Mutating a minibinder against an Asteraceae SKP1-like protein

Target, the SKP1-like protein: MSKKMLTFMSKDKQQFTIEEEFAVQSVTIRNMVEEDCASSVIPLPNVHSETLTLVIEYLNKQASVAENDLKKFVDEKQISTLLDLAKAASYLDIKGLMDLACEKLADLIKDMTVEELREIFQIENDFTPEEEQALRAEFPWAFEV

Starting binder: SKEELRKELIELKKELKEVKQKMDELYANYPEGSPEFIRLNEEYTRQRNEILIEMFEVAEAMR

Predicted starting complex, target first:
Amino acid sequence: MSKKMLTFMSKDKQQFTIEEEFAVQSVTIRNMVEEDCASSVIPLPNVHSETLTLVIEYLNKQASVAENDLKKFVDEKQISTLLDLAKAASYLDIKGLMDLACEKLADLIKDMTVEELREIFQIENDFTPEEEQALRAEFPWAFEV
Amino acid sequence: SKEELRKELIELKKELKEVKQKMDELYANYPEGSPEFIRLNEEYTRQRNEILIEMFEVAEAMR
Repeated sequence: MSKKMLTFMSKDKQQFTIEEEFAVQSVTIRNMVEEDCASSVIPLPNVHSETLTLVIEYLNKQASVAENDLKKFVDEKQISTLLDLAKAASYLDIKGLMDLACEKLADLIKDMTVEELREIFQIENDFTPEEEQALRAEFPWAFEV
Repeated sequence: SKEELRKELIELKKELKEVKQKMDELYANYPEGSPEFIRLNEEYTRQRNEILIEMFEVAEAMR
């Protein structure tokens, strides 16, 4: 009974290996394995190597650590990293990672103003003064000082 | 349009806050292992995740 290994290729063309047993936490990968479509390198064109490293770390840790220790996986990660993880988890359909990253993201942003969110998401403010005044009038709770 | 996307982001933030409040109330009023807790926690977790994904998509469209 040999361990079956899968190979992933990141958006920036780095290759990663993982035991199939751990990789099938991803519904997307599980479906490929069940349909015999995972025998060659699996390209992940939406996942950079930095993010894929963390995804693989999660998949390996989930199999071997207690749930409380698993929550530490997202502690102290920057919001940008958590966003990348949530996007990767959505792309790969990894429910546990999605829940973990989104729980931390929601906690970090729950008390932020819309302006703080705009800065974090790097959204340009292109509203005229009249448009901004209208938004403030329509949604005063979103702009509390 | 960017105006419509910005209004959508504002509404999504409100929805996220409301789901978080429901999750806090769930923790306060139900034992963690109860069938009601398990069912509602799974439902609210799904809603939270979907709201966050929509927020990310709206933000990406606005860049």

The site spans target helices and loops from Leu83 to Ala142, so any residue numbered 63 or lower here is the binder's. Binder helix 1 lies along target residues from Ala106 to Trp141, while helix 2 faces Leu83, Met98, Cys102 and Phe121. All structures and mutation effects come from computation, not from experiment. Each mutant is built on and compared with the baseline, the best design so far.

Q: What does Q21R do in helix 1?

A: Predicted binding is unchanged. Neither glutamine nor arginine makes lasting contact with the target here, and the start remains the baseline.

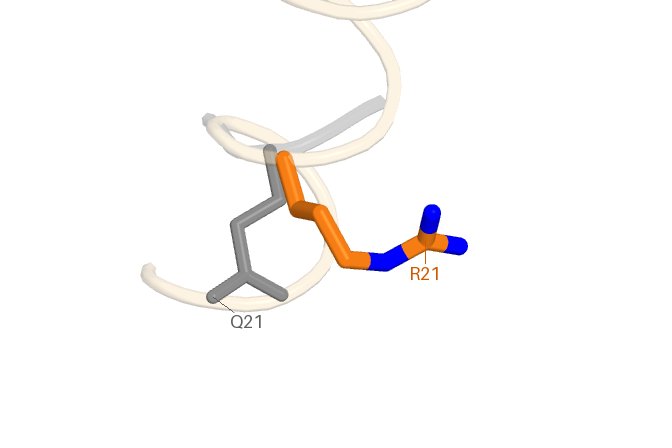
Q21R, with the old side chain gray and the new orange; target residues, blue in other close-ups, are too distant to appear. Only one of the repeated predictions is pictured each time, with dashes for its possible hydrogen bonds; the discussion ignores those that don't recur across predictions.

Q: What about its neighbor, K20L?

A: Predicted binding is much stronger. Lys20 rests against target Lys110; Leu20 keeps that contact and adds Ala106, which binder Leu52 now also meets. Leucine probably suits the nonpolar surface formed by alanine and the lysine's carbon chain. K20L joins the baseline.

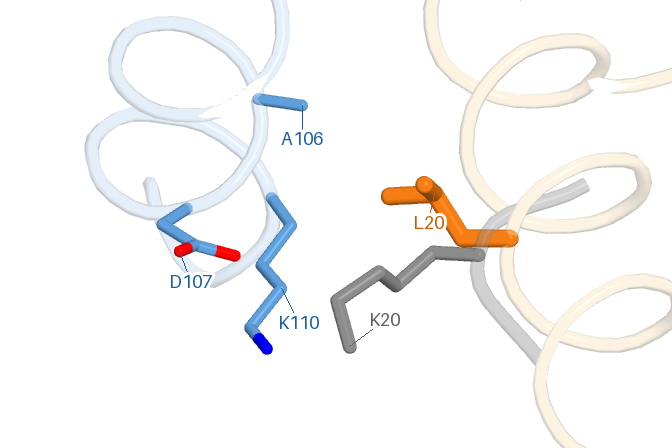
K20L beside target Ala106, Asp107 and Lys110.

Q: How do E3M and R6M fare, early in helix 1?

A: The modelled interaction gets much stronger, and both are kept. Glu3 touches only target Phe127, whereas Met3 adds Glu131 and Leu135. Arg6 hydrogen-bonds to the Glu124 backbone but sits near the like-charged Arg118; Met6 nestles among Val114, Arg118, Phe127 and Leu135. Wider packing and less repulsion may both help, though neither mutation is tested alone.

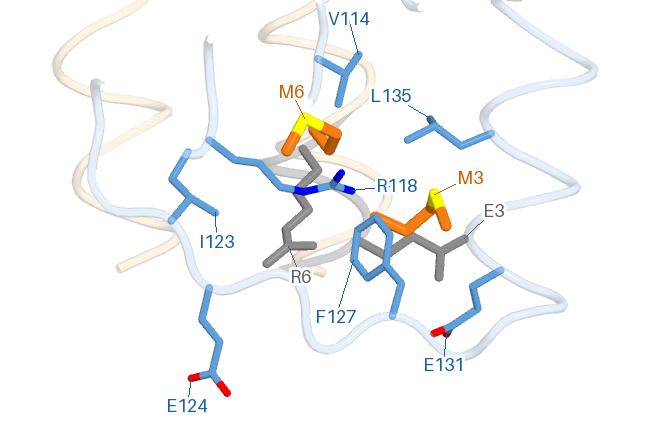
E3M and R6M among target Val114, Arg118, Phe127, Glu131 and Leu135.

Q: What follows from M6E, K13L, L20S and I51L?

A: Predicted binding is about the same, so the baseline stays. Glu6 forms a salt bridge with target Arg118, and Leu13 loses backbone hydrogen bonds but reaches Trp141. Ser20 gives up Ala106, while position 51 stays off the interface. Gains and losses may cancel.

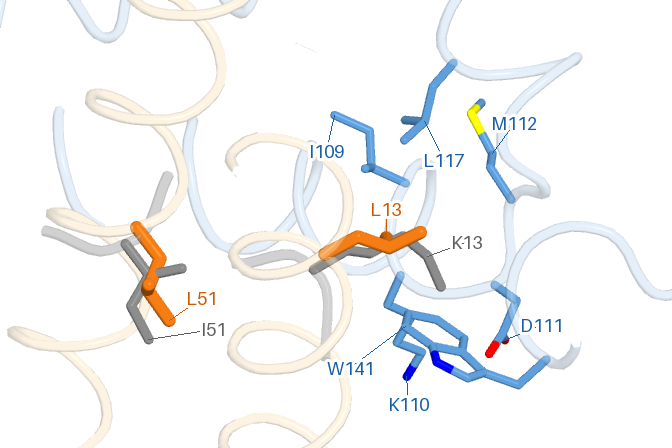
K13L and I51L, with target Ile109, Lys110, Leu117 and Trp141.

Q: And M3E, K13R, R48K and R63M?

A: Predicted binding is reduced. Glu3 trades methionine's packing for a negative charge near target Glu131. In helix 2, Lys48 retains Ala106 but loses arginine's hold on Cys102, Glu103 and the Asp99 backbone. Met63 only grazes the target. These losses seem likelier causes than Arg13, which preserves its hydrogen bonds.

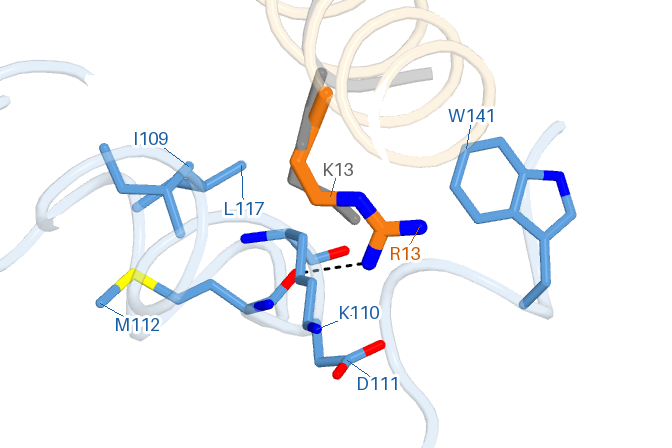
K13R near target Ile109, Lys110, Met112 and Trp141.

Q: What happens with I10A, in helix 1?

A: The modelled interaction gets weaker. Ile10 fills a hydrophobic patch of target Val114, Leu135, Phe139, Trp141 and Ala142. Alanine keeps only the Phe139 packing, and a new hydrogen bond from its backbone to Trp141 apparently cannot replace the missing bulk.

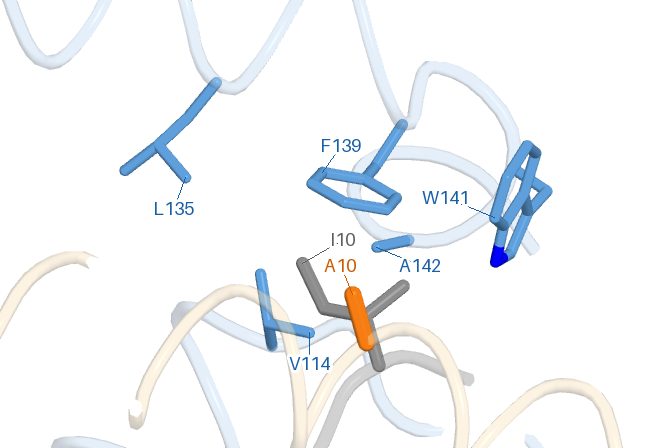
I10A amid target Val114, Leu135, Phe139, Trp141 and Ala142.

Q: How does K2N compare?

A: Predicted binding is unchanged. Lys2 forms a salt bridge with target Asp126 and a hydrogen bond to the Glu124 backbone, while Asn2 merely brushes this loop. Such bonds at a chain end may gain little over bonds to water.

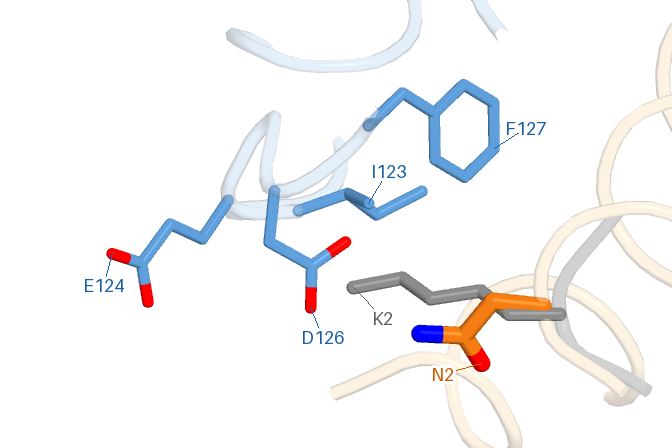
K2N beside target Glu124, Asp126 and Phe127.

Q: What if K2N comes with K7H?

A: Again predicted binding holds level, and neither is kept. Asn2 touches target Phe127. His7 replaces lysine's salt bridge to Glu138 with a hydrogen bond and stays against Phe139, apparently an adequate substitute.

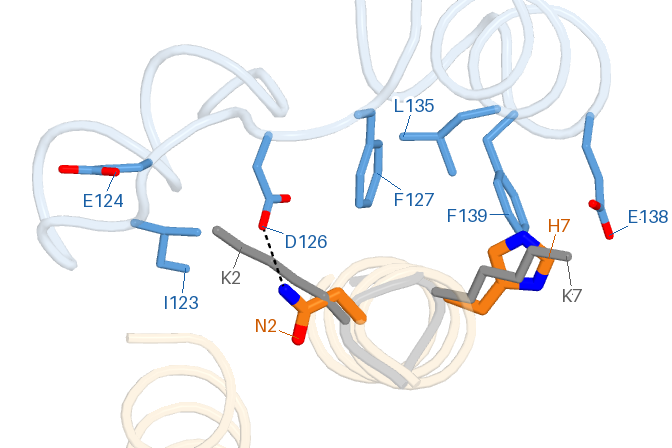
K2N and K7H with target Asp126, Phe127, Glu138 and Phe139.

Q: What do M3R, K7R, E11F and L20Y do to helix 1?

A: Predicted binding is much weaker. Arg3 pairs with target Glu131 but loses Leu135, Arg7 keeps the Glu138 bridge, and Phe11 loses glutamate's contact with Phe139. Tyr20 retains leucine's partners and hydrogen-bonds to Asp107. Lost packing may contribute, but the contacts do not explain so large a drop.

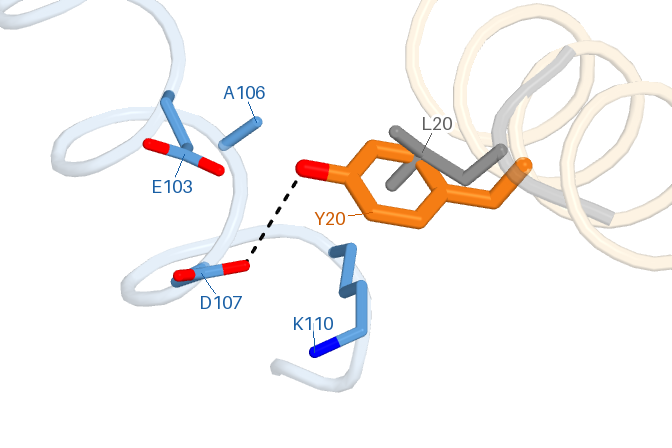
L20Y beside target Glu103, Ala106, Asp107 and Lys110.

Q: How about M6Q, L20W, N49K and A59W?

A: Predicted binding is greatly reduced. Gln6 hydrogen-bonds to target Arg118 but loses Val114, and Lys49 loses Asp99 and Cys102. Both tryptophans touch more residues than their predecessors, yet binder Leu9 parts from Leu117 and Phe121. Their bulk may disturb the fit.

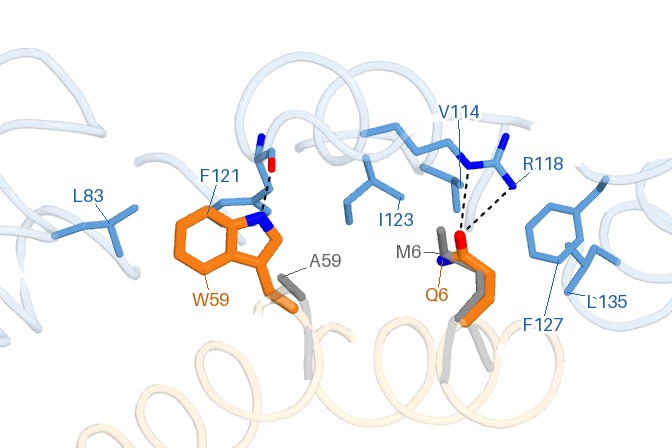
M6Q and A59W with target Leu83, Arg118, Phe121 and Phe127.

Q: What comes of L9Y, K17E, N49H and L52K?

A: Predicted binding is much weaker, and this mutant cannot be placed reliably, so its contacts are unknown. In the baseline, Leu9 meets target Leu117 and Phe121, Lys17 pairs with Asp111, Asn49 bonds to Asp99, and Leu52 covers Cys102 and Ala106. Burying a charge at 52 or reversing one at 17 could be costly.

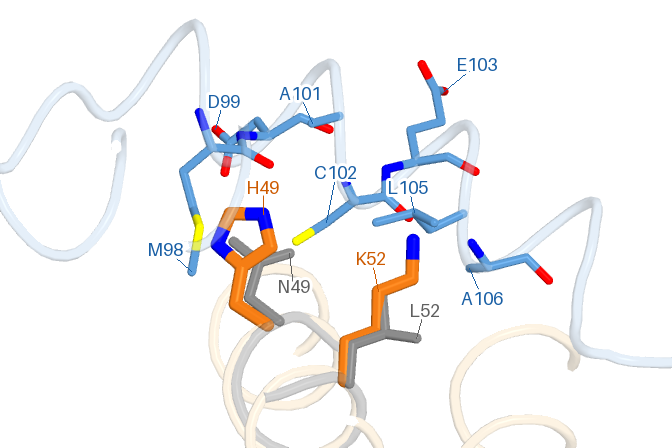
L52K and N49H laid onto the baseline's pose, near target Met98, Asp99, Cys102 and Ala106.

Q: What does N49S do in helix 2?

A: The modelled interaction stays about the same. Asn49 hydrogen-bonds to target Asp99 and lies against Met98 and Cys102. The shorter serine hardly reaches them, suggesting these contacts are dispensable or offset by binder Thr45 now meeting Asp99.

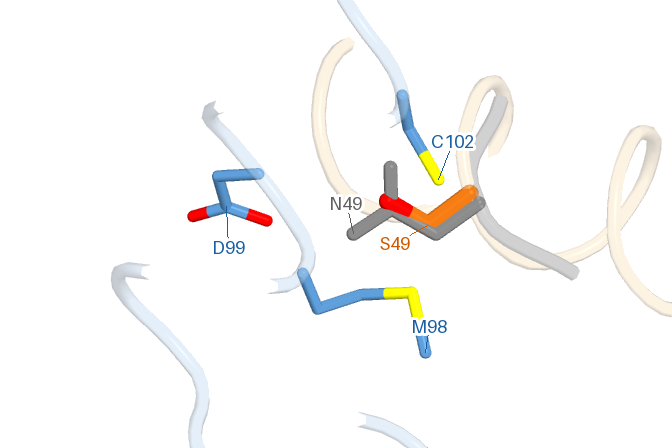
N49S beside target Met98, Asp99 and Cys102.

Q: And K13D, K17E, L20P and R63N?

A: Predicted binding is weaker. Asp13 loses target Ile109 and Lys110, and Glu17 puts a like charge beside Asp111 in place of a salt bridge. Pro20 loses Ala106 and may distort helix 1, while Asn63 bonds to the Gln122 backbone. No single cause is isolated.

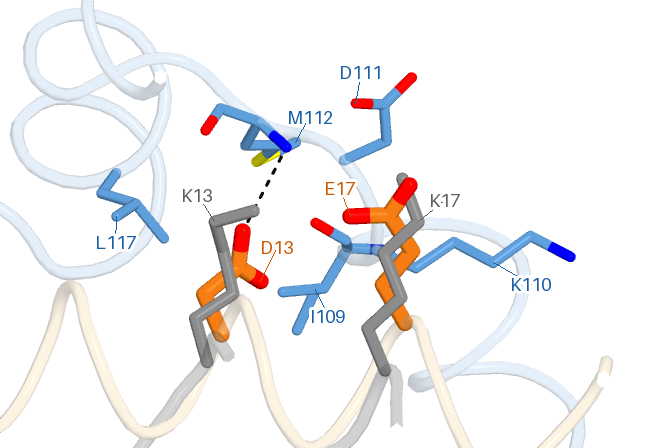
K13D and K17E near target Lys110, Asp111 and Met112.

Q: How do K13Q, I53F, E60D and M62L fare?

A: Predicted binding is improved, and all four enter the baseline. Ile53 touches only target Met98, whereas Phe53 also spreads over Ala86, Lys87 and Ser90. Gln13, like lysine, hydrogen-bonds to the target backbone, now at Ile109 and Met112. Asp60 skims Lys87, and Leu62 keeps Ile123. The ring's broader packing is a plausible cause, but is not tested alone.

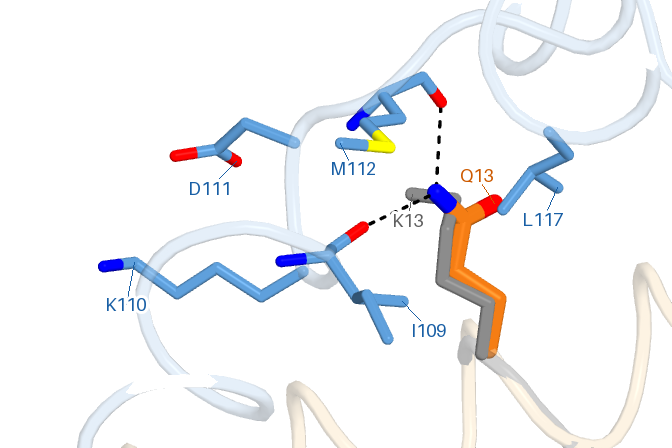
K13Q beside target Ile109, Lys110 and Met112.

Q: What do L52W and M55P do in helix 2?

A: The modelled interaction gets much weaker. Trp52 leaves target Cys102 and Ala106 for Leu83, Leu105 and Ile109, while Pro55 loses methionine's contact with Ile109. An oversized ring, a helix-breaking proline or both may be responsible.

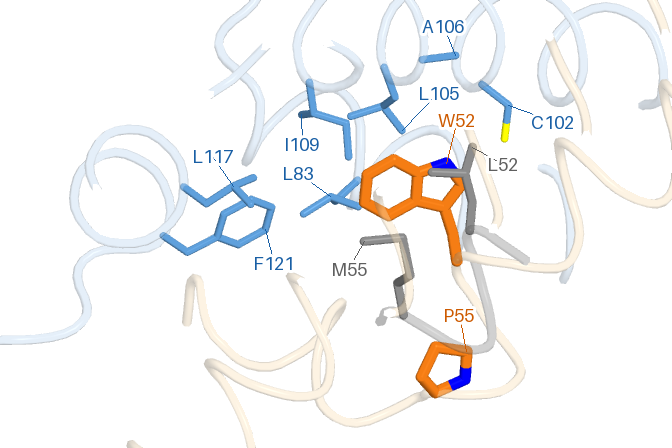
L52W and M55P with target Leu83, Cys102, Leu105 and Ile109.

Q: What about M6D, K7I, F56M and R63N?

A: Predicted binding is reduced. Asp6 gains a salt bridge to target Arg118, but Ile7 forfeits one to Glu138. Met56 loses phenylalanine's contact with Phe121, and Asn63 loses a hydrogen bond to Gln122. Removing the aromatic pairing may be part of the cost.

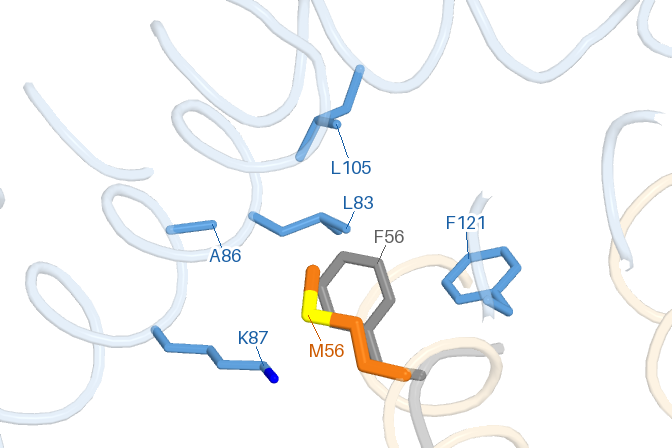
F56M among target Leu83, Lys87 and Phe121.

Q: What happens with M6V and L20K?

A: Predicted binding is unchanged, and the baseline stands. Val6 keeps target Phe127 and adds Leu135. Lys20 loses Ala106 but forms a salt bridge with Asp107 that it lacks in the starting design. That bridge or the valine may offset the loss of leucine.

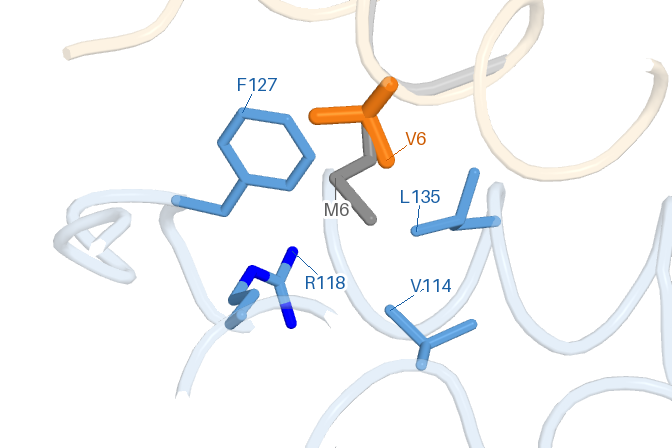
M6V near target Val114, Arg118, Phe127 and Leu135.

The best design overall carries E3M, R6M, K13Q, K20L, I53F, E60D and M62L, with a confidently modelled interface and much stronger predicted binding than the start: SKMELMKELIELQKELKEVLQKMDELYANYPEGSPEFIRLNEEYTRQRNEILFEMFEVADALR

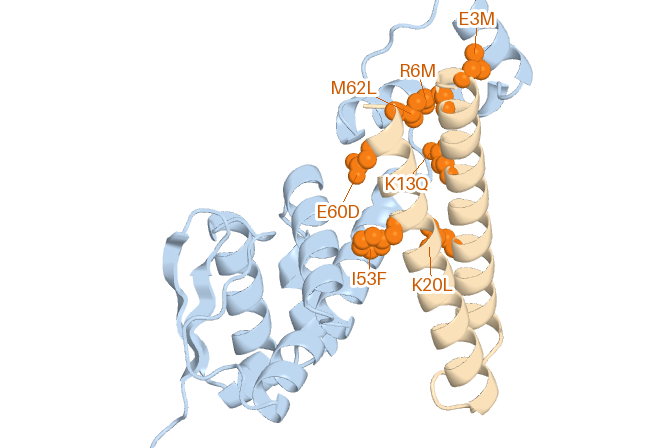
The final complex, with the target pale blue, the binder pale orange and mutated side chains as orange spheres.

For this target, the predictions favor medium-sized hydrophobic side chains along binder helix 1. The clearest evidence is for Ile10 against target Val114, Leu135 and Phe139, and for Leu20 against Ala106 and Lys110, although serine or lysine at 20 is tolerated alongside other mutations. Met3 and Met6 are favored as a pair near Phe127, with position 6 also accepting valine or glutamate in combinations. The polar contacts at 2, 7 and 49 appear replaceable.

Less directly, the combined mutants favor backbone hydrogen bonding from position 13, Lys17 opposite target Asp111, and a helix 2 face of Arg48, Leu52, Phe53 and Phe56. They suggest avoiding prolines within the helices, like charges beside target Asp111, Arg118 or Glu131, large rings at 20, 52 or 59, and a charge at 52.